# Mutating a nanobody against a Pseudomonas oxidoreductase

The target is an oxidoreductase of the short chain dehydrogenase/reductase family from the Pseudomonas syringae group.

Target sequence: MAYSAAKGAIVQITKSLAEAYAPDNIRVNAVAPGWITTPLLAKIDDQPRIDRLLSRTPMRRFGSAEEVAKVIAFLASDAASFVTGVVLPVDGGYLTSAI

Starting nanobody, numbered sequentially rather than by an antibody scheme: QVQLVESGGGLVQPGGSLRLSCAASGSLSSINRIGWYRQAPGKQRELVAHISSGGSTYYADSVKGRFTISRDNAKNTVYLQMNSLKPEDTAVYYCNELSLYLLGGYFIVLLSPNSWGQGTQVTVSS

Every structure and binding outcome described here is a computational prediction, not a measurement.

Trial 1. The sequence containing G104P and L110R is predicted to bind far more loosely than the starting design, which remains the parent sequence. In the binder's CDR3 loop, Gly104 makes a backbone hydrogen bond to target Lys7, and Leu110 rests against target Tyr21, Ile26 and Val28. Proline may constrain the loop, and arginine brings charge to a nonpolar patch, but the variant cannot be placed reliably enough to check either idea.

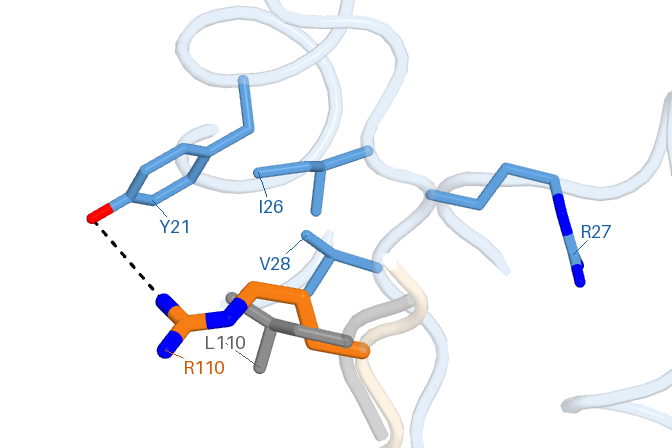
L110R beside target Tyr21, Ile26 and Val28, with the old side chain gray, the new one orange and target residues blue. Here and below, any dashes link polar atoms that lie close in one sampled model; the text goes by what most predictions agree on, which may be fewer bonds.

Trial 2. Swap in Y106N and P113D, and the nanobody ends up a far stronger predicted binder. Asn106 keeps the tyrosine's contacts with target Ile10 and Ala32 but loses Lys7 and Val87. Where Pro113 only grazes target Asn25, Asp113 forms a backbone hydrogen bond with it and a salt bridge with target Arg27. These new bonds plausibly outweigh the lost packing. Both mutations enter the parent sequence.

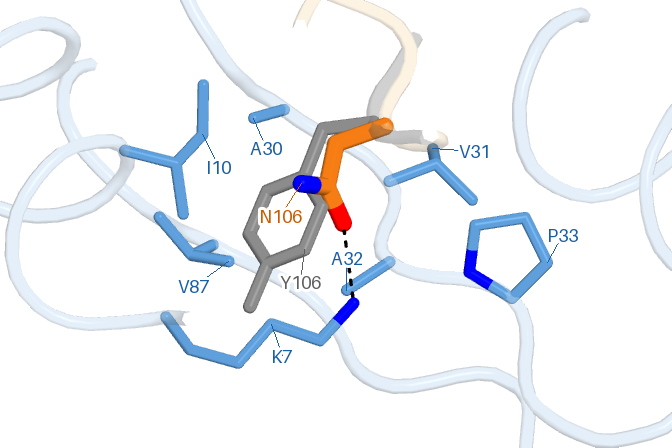
Y106N among target Lys7, Ile10, Ala32 and Val87.

Trial 3. Against the parent sequence, the variant with N106E and V109N loses heavily on predicted affinity and is dropped. In the parent, Asn106 touches target Ile10 and Ala32, while Val109 pairs with the backbone of target Asn29 and leans on Ile72. The variant has no dependable bound structure, though putting a charge and an amide against these nonpolar surfaces is probably costly.

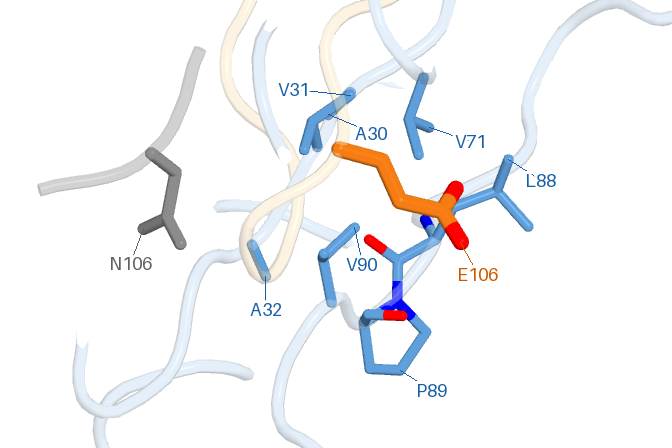
N106E laid onto the parent's pose, near target Ala30, Val31 and Ala32.

Trial 4. Provided N106Y and S112N are present, the binder's hold on the target is expected to tighten. The restored tyrosine regains target Lys7 and Val87, and Asn112 settles against target Ile26, which serine only brushes. Binder Gly104 and Asn114 also gain hydrogen bonds to target Lys7 and Asn25, respectively. Either mutation may contribute, and this variant becomes the parent sequence.

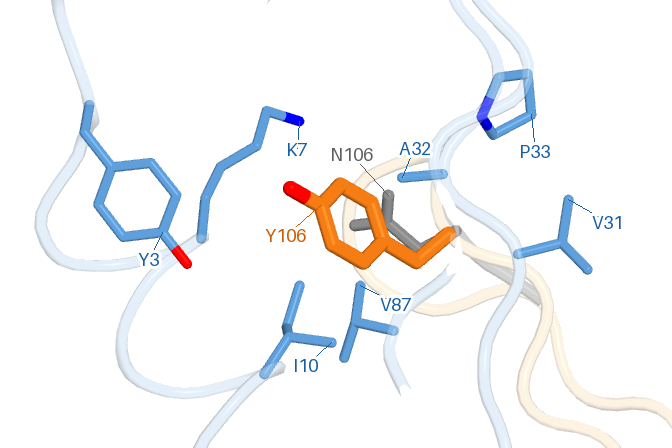
N106Y with target Lys7, Ile10, Ala32 and Val87.

Trial 5. Where L110S and L111I are made, predicted affinity is roughly preserved. Ser110 keeps target Val28 but gives up Tyr21 and Ile26. Ile111 retains the backbone hydrogen bond with target Arg27 while its packing shifts from target Ala76 to Arg27. Backbone pairing may matter more here than exact side-chain shape. The parent sequence stays.

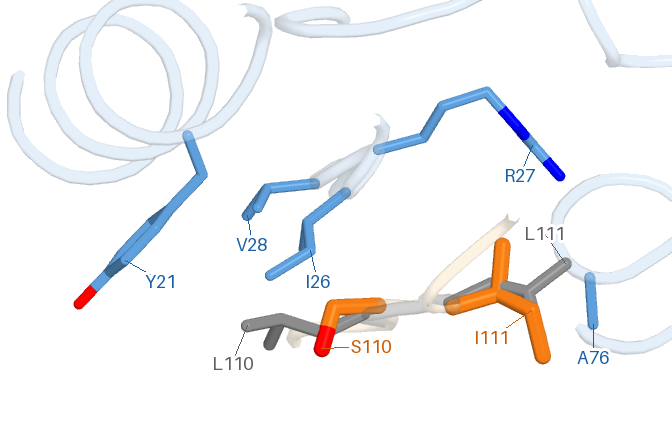
L110S and L111I near target Tyr21, Ile26, Arg27, Val28 and Ala76.

Trial 6. The sequence containing L110Q and N114L is predicted to bind more loosely and is not kept. Gln110 loses target Tyr21 and Ile26, just as serine does without evident cost. Leu114 still touches target Asn25 but lacks the asparagine's hydrogen bonds to that residue and to the backbone of target Asp24. Losing these bonds is the likelier cause, although it is not tested alone.

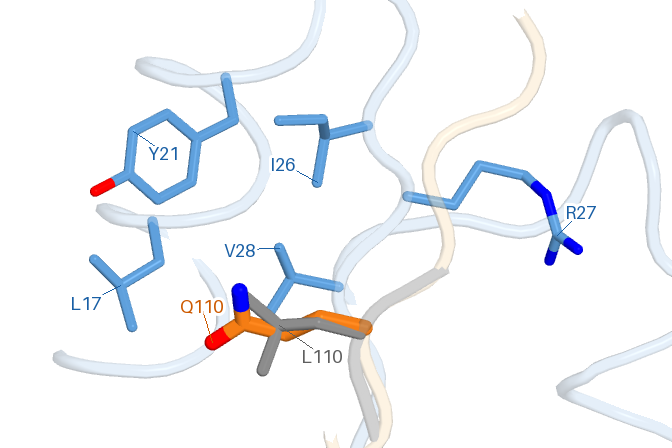
L110Q facing target Tyr21, Ile26 and Val28.

Trial 7. Swap in I34V and L111I, and the nanobody is predicted to bind much like the parent sequence, which is retained. Binder position 34, in CDR1, has no consistent target contact with either side chain. Ile111 again keeps its backbone bond and trades target Ala76 for Arg27, suggesting that either aliphatic shape fits.

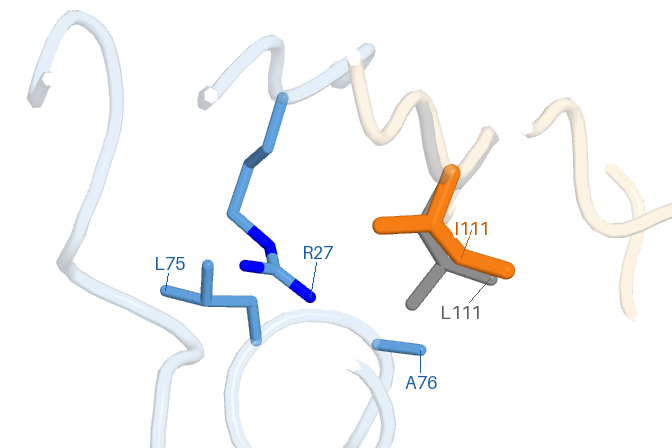
L111I beside target Arg27, Leu75 and Ala76.

Trial 8. Against the parent sequence, the variant with I34V and L110S about ties on predicted affinity, and neither mutation is adopted. Val34 makes no lasting contact, and Ser110 again packs only against target Val28. This second tie suggests that the leucine's contacts with target Tyr21 and Ile26 add little, however useful they look.

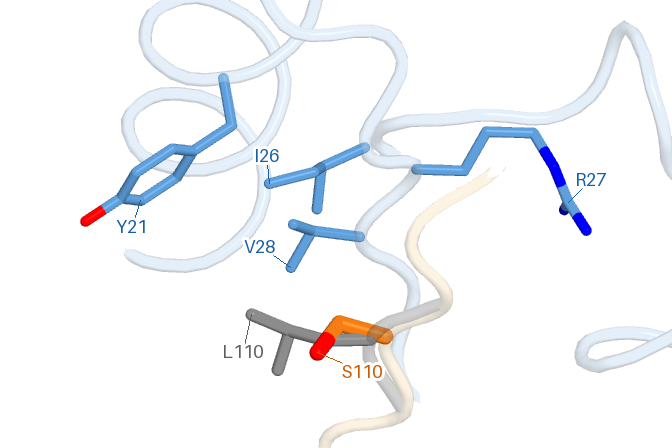
L110S opposite target Tyr21, Ile26 and Val28.

Trial 9. With L100I and V109F present, the binder's hold is expected to loosen greatly, so the parent sequence stands. Ile100 nearly loses the leucine's contact with target Ile72. Phe109 keeps its backbone bond and spreads over target Asn29, Ala30, Ile72 and Leu75, but binder framework residue Tyr37 loses its hydrogen bond to the backbone of target Ala76. The ring may wedge the surfaces apart even as it touches more residues.

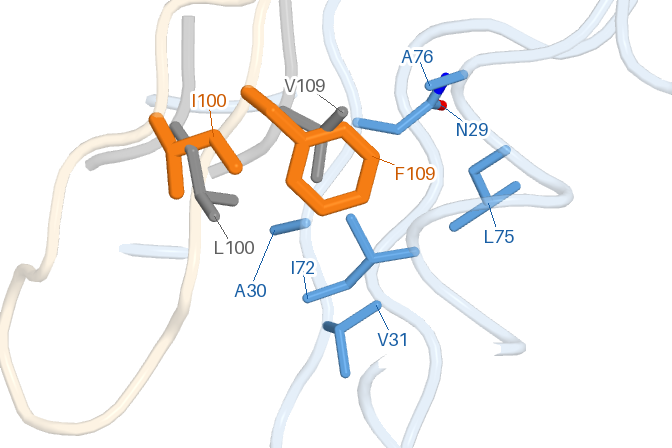
V109F and L100I around target Asn29, Ala30, Ile72 and Leu75.

Trial 10. Where G104F and N112Y are made, computed affinity stays about level, and the parent sequence is unchanged. Phe104 gives up the backbone bond to target Lys7 and only skims Ala6 and Ile10, while Tyr112 keeps target Ile26. Binder Tyr37 and Leu98 lose target Ala76, but binder Asn114 gains a backbone bond with target Asn25 and Leu111 gains packing against target Arg27. Gains and losses may cancel.

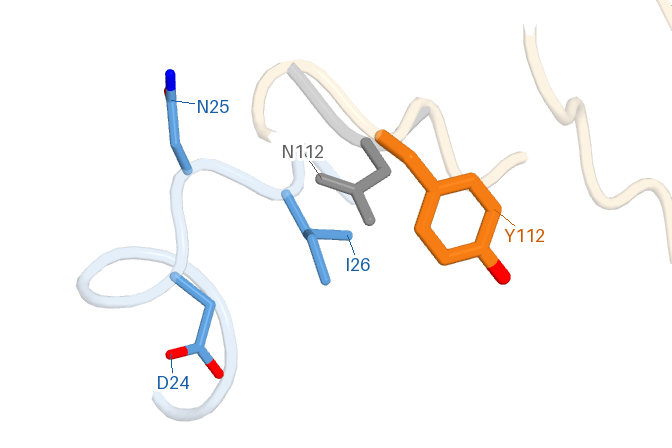
N112Y next to target Asp24, Asn25 and Ile26.

Trial 11. The sequence containing Y106I and L110I binds with essentially unchanged predicted tightness and is not carried forward. Ile106 holds target Lys7, Ile10 and Ala32 but not Val87, and Ile110 keeps only target Val28. Binder Ile108 gains contact with target Ile10. An aromatic ring at 106 therefore appears optional.

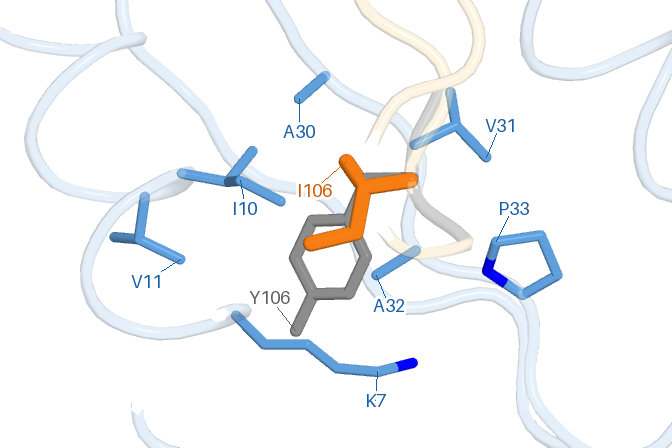
Y106I among target Lys7, Ile10 and Ala32.

Trial 12. Swap in L98T and Y106R, and the nanobody ends up a far weaker predicted binder. In the parent sequence, which is kept, Leu98 covers target Ala76 and Tyr106 lies against target Lys7, Ile10, Ala32 and Val87. No trustworthy complex emerges for the variant. Arginine may be ill suited to a largely nonpolar site beside a lysine, and threonine may be too short to replace leucine.

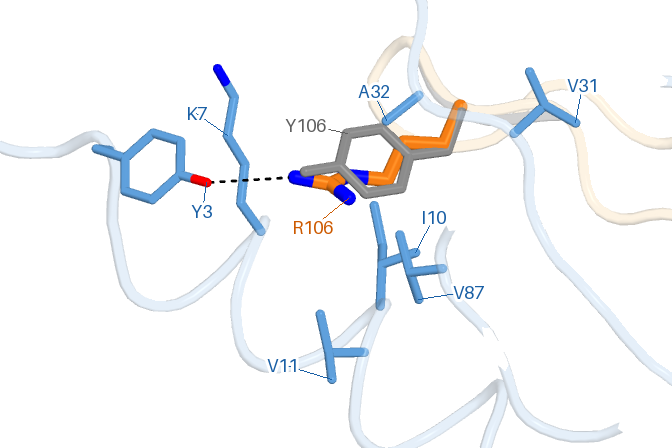
Y106R with target Lys7, Ile10, Ala32 and Val87.

Trial 13. Against the parent sequence, the variant with Y106F and V109F loses by a wide margin on predicted affinity and is discarded. Phe106 preserves the tyrosine's packing. Phe109 again reaches target Ala30 and Leu75, and binder Tyr37 again loses its bond to target Ala76. Two large losses sharing V109F point to excess bulk there. The Tyr37 bond alone is an unlikely explanation, since trial 10 loses it and ties.

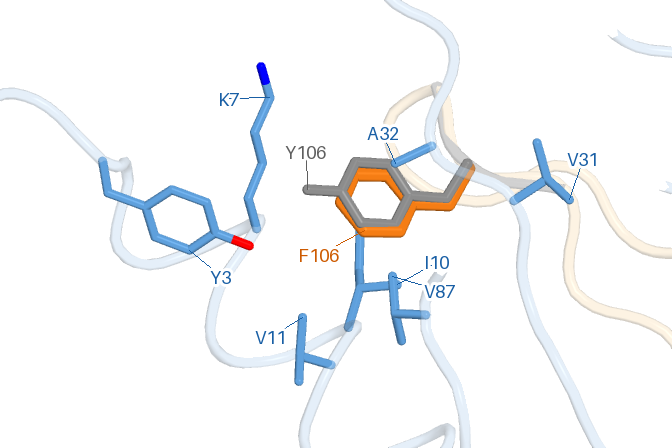
Y106F near target Lys7, Ile10, Ala32 and Val87.

Trial 14. Provided F107W and I108T are present, the modelled hold on the target loosens. Trp107 keeps the backbone bond with target Val31 and contact with Ile72, but loses Pro33 and Val68, perhaps because the larger ring cannot sit as phenylalanine does. Binder position 108 makes only glancing contacts before and after, and Gly104 loses its bond to target Lys7. Neither mutation is kept.

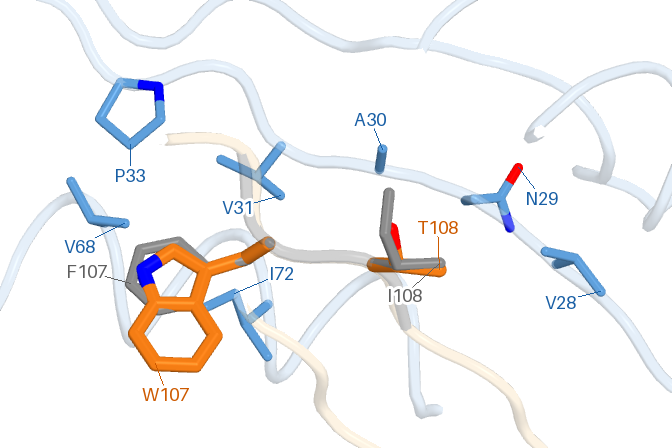
F107W and I108T along target Val31, Pro33, Val68 and Ile72.

Trial 15. Where Y58P and Y106L are made, predicted affinity slips, and the parent sequence stays. In CDR2, Tyr58 lies across Ala69 and Ala73 of a target helix, contacts that proline forfeits. Leu106 touches the same target residues as the tolerated isoleucine of trial 11. Suspicion thus falls mainly on Y58P, though binder Leu103 also loses target Ile10.

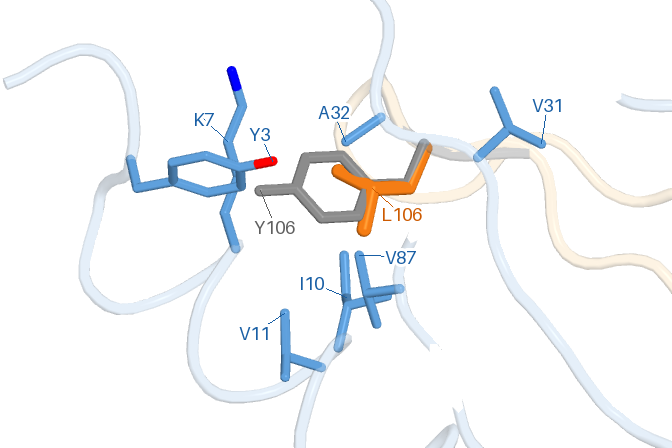
Y106L beside target Lys7, Ile10, Ala32 and Val87.

Trial 16. The sequence containing G105E and L111E is predicted to bind far more loosely and is set aside. Glu105, like glycine, hardly meets the target, and Glu111 keeps the backbone bond while touching target Arg27 and Ala76, without a salt bridge. Binder Tyr37 and Leu98 lose target Ala76, and Gly104 loses target Lys7. Trial 10 tolerates those losses, so contacts alone do not explain the result; partly buried charge or reduced loop flexibility might.

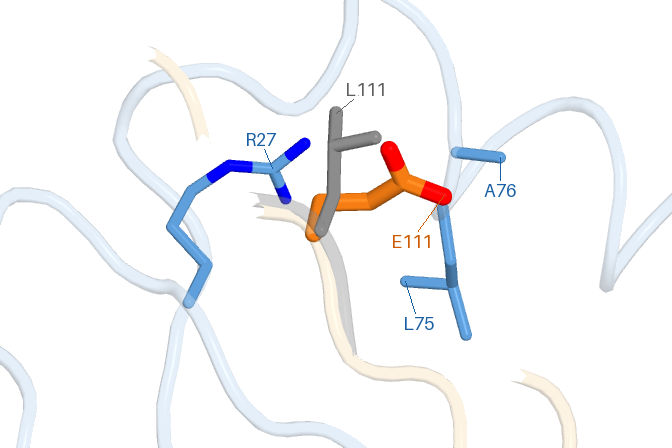
L111E near target Arg27, Leu75 and Ala76.

Trial 17. Swap in G104Y and D113E, and the nanobody is expected to bind much like the parent sequence, which is retained. Tyr104 loses the backbone bond to target Lys7, as phenylalanine does. Glu113 reproduces the aspartate's backbone bond with target Asn25 and salt bridge with Arg27, and likewise sits near the negative charge of target Asp78. Either acid seems to serve.

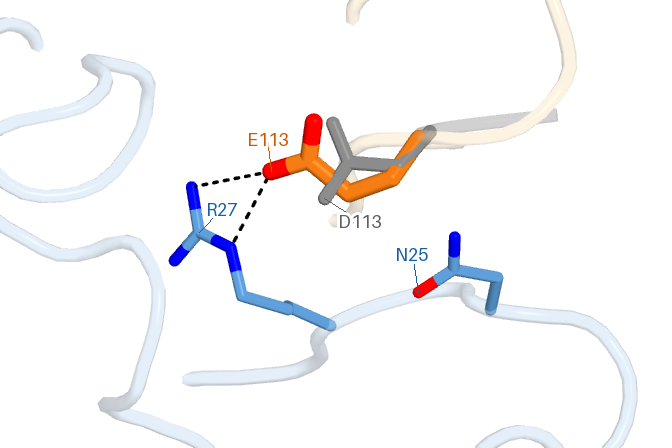
D113E with target Asn25 and Arg27.

Trial 18. Against the parent sequence, the variant with I108Q and D113W loses heavily on predicted affinity and is not adopted. Gln108 replaces light contacts with a hydrogen bond to target Thr14 and packing against Val28. Trp113 keeps the backbone bond and lies over target Asn25, Ile26 and Arg27, but cannot form the salt bridge. That loss is a plausible cause, although burying polar Gln108 may also cost something.

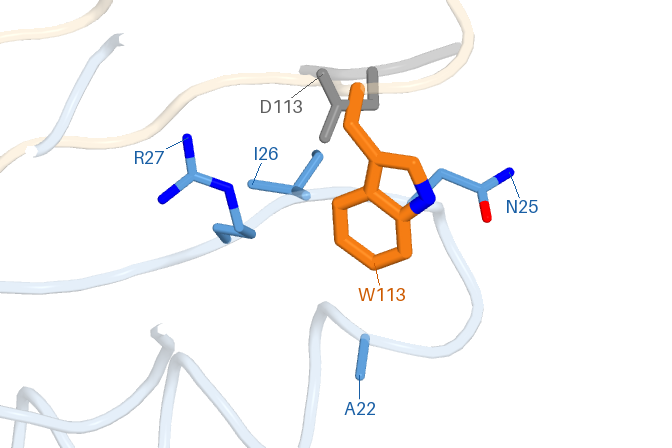
D113W against target Asn25, Ile26 and Arg27.

The best design overall comes from trial 4. It differs from the start only by S112N and P113D, and is predicted to bind far more tightly.

Final sequence: QVQLVESGGGLVQPGGSLRLSCAASGSLSSINRIGWYRQAPGKQRELVAHISSGGSTYYADSVKGRFTISRDNAKNTVYLQMNSLKPEDTAVYYCNELSLYLLGGYFIVLLNDNSWGQGTQVTVSS

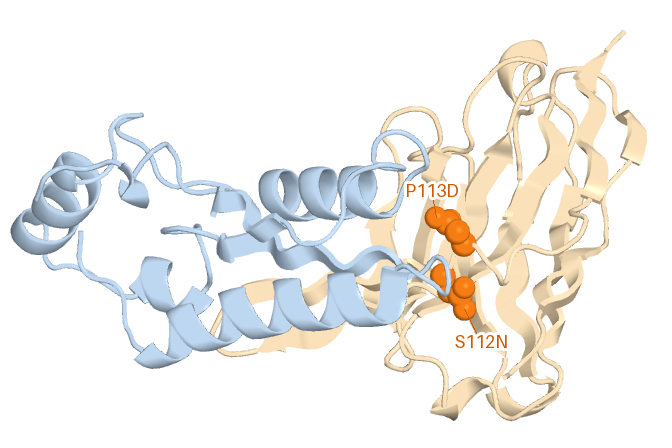
The whole final complex, with the target pale blue, the binder pale orange and the S112N and P113D side chains as orange spheres.

The predictions favor a CDR3 that runs along the target like an added strand, with binder positions 107, 109, 111 and 113 pairing backbone to backbone with target Val31, Asn29, Arg27 and Asn25. Because mutations come in pairs, individual preferences are inferences. They point to phenylalanine at 107, compact valine at 109, leucine or isoleucine at 111, an acid at 113 to meet target Arg27, and hydrogen-bonding asparagine at 114. Position 106 suits an uncharged side chain such as tyrosine or isoleucine.

The favored designs also keep binder Tyr58, Leu98 and Leu100 against the target helix spanning Ala69 to Ala76. Framework Arg45, Asp61 and Lys64 form salt bridges with target Asp78, Lys70 and Glu66, though no trial tests them. Binder positions 34, 104, 110 and 112 tolerate some variety. The predictions argue against extra bulk at 107 or 109, proline at 58 or 104, charge at 106 or 111, and giving up the acid at 113.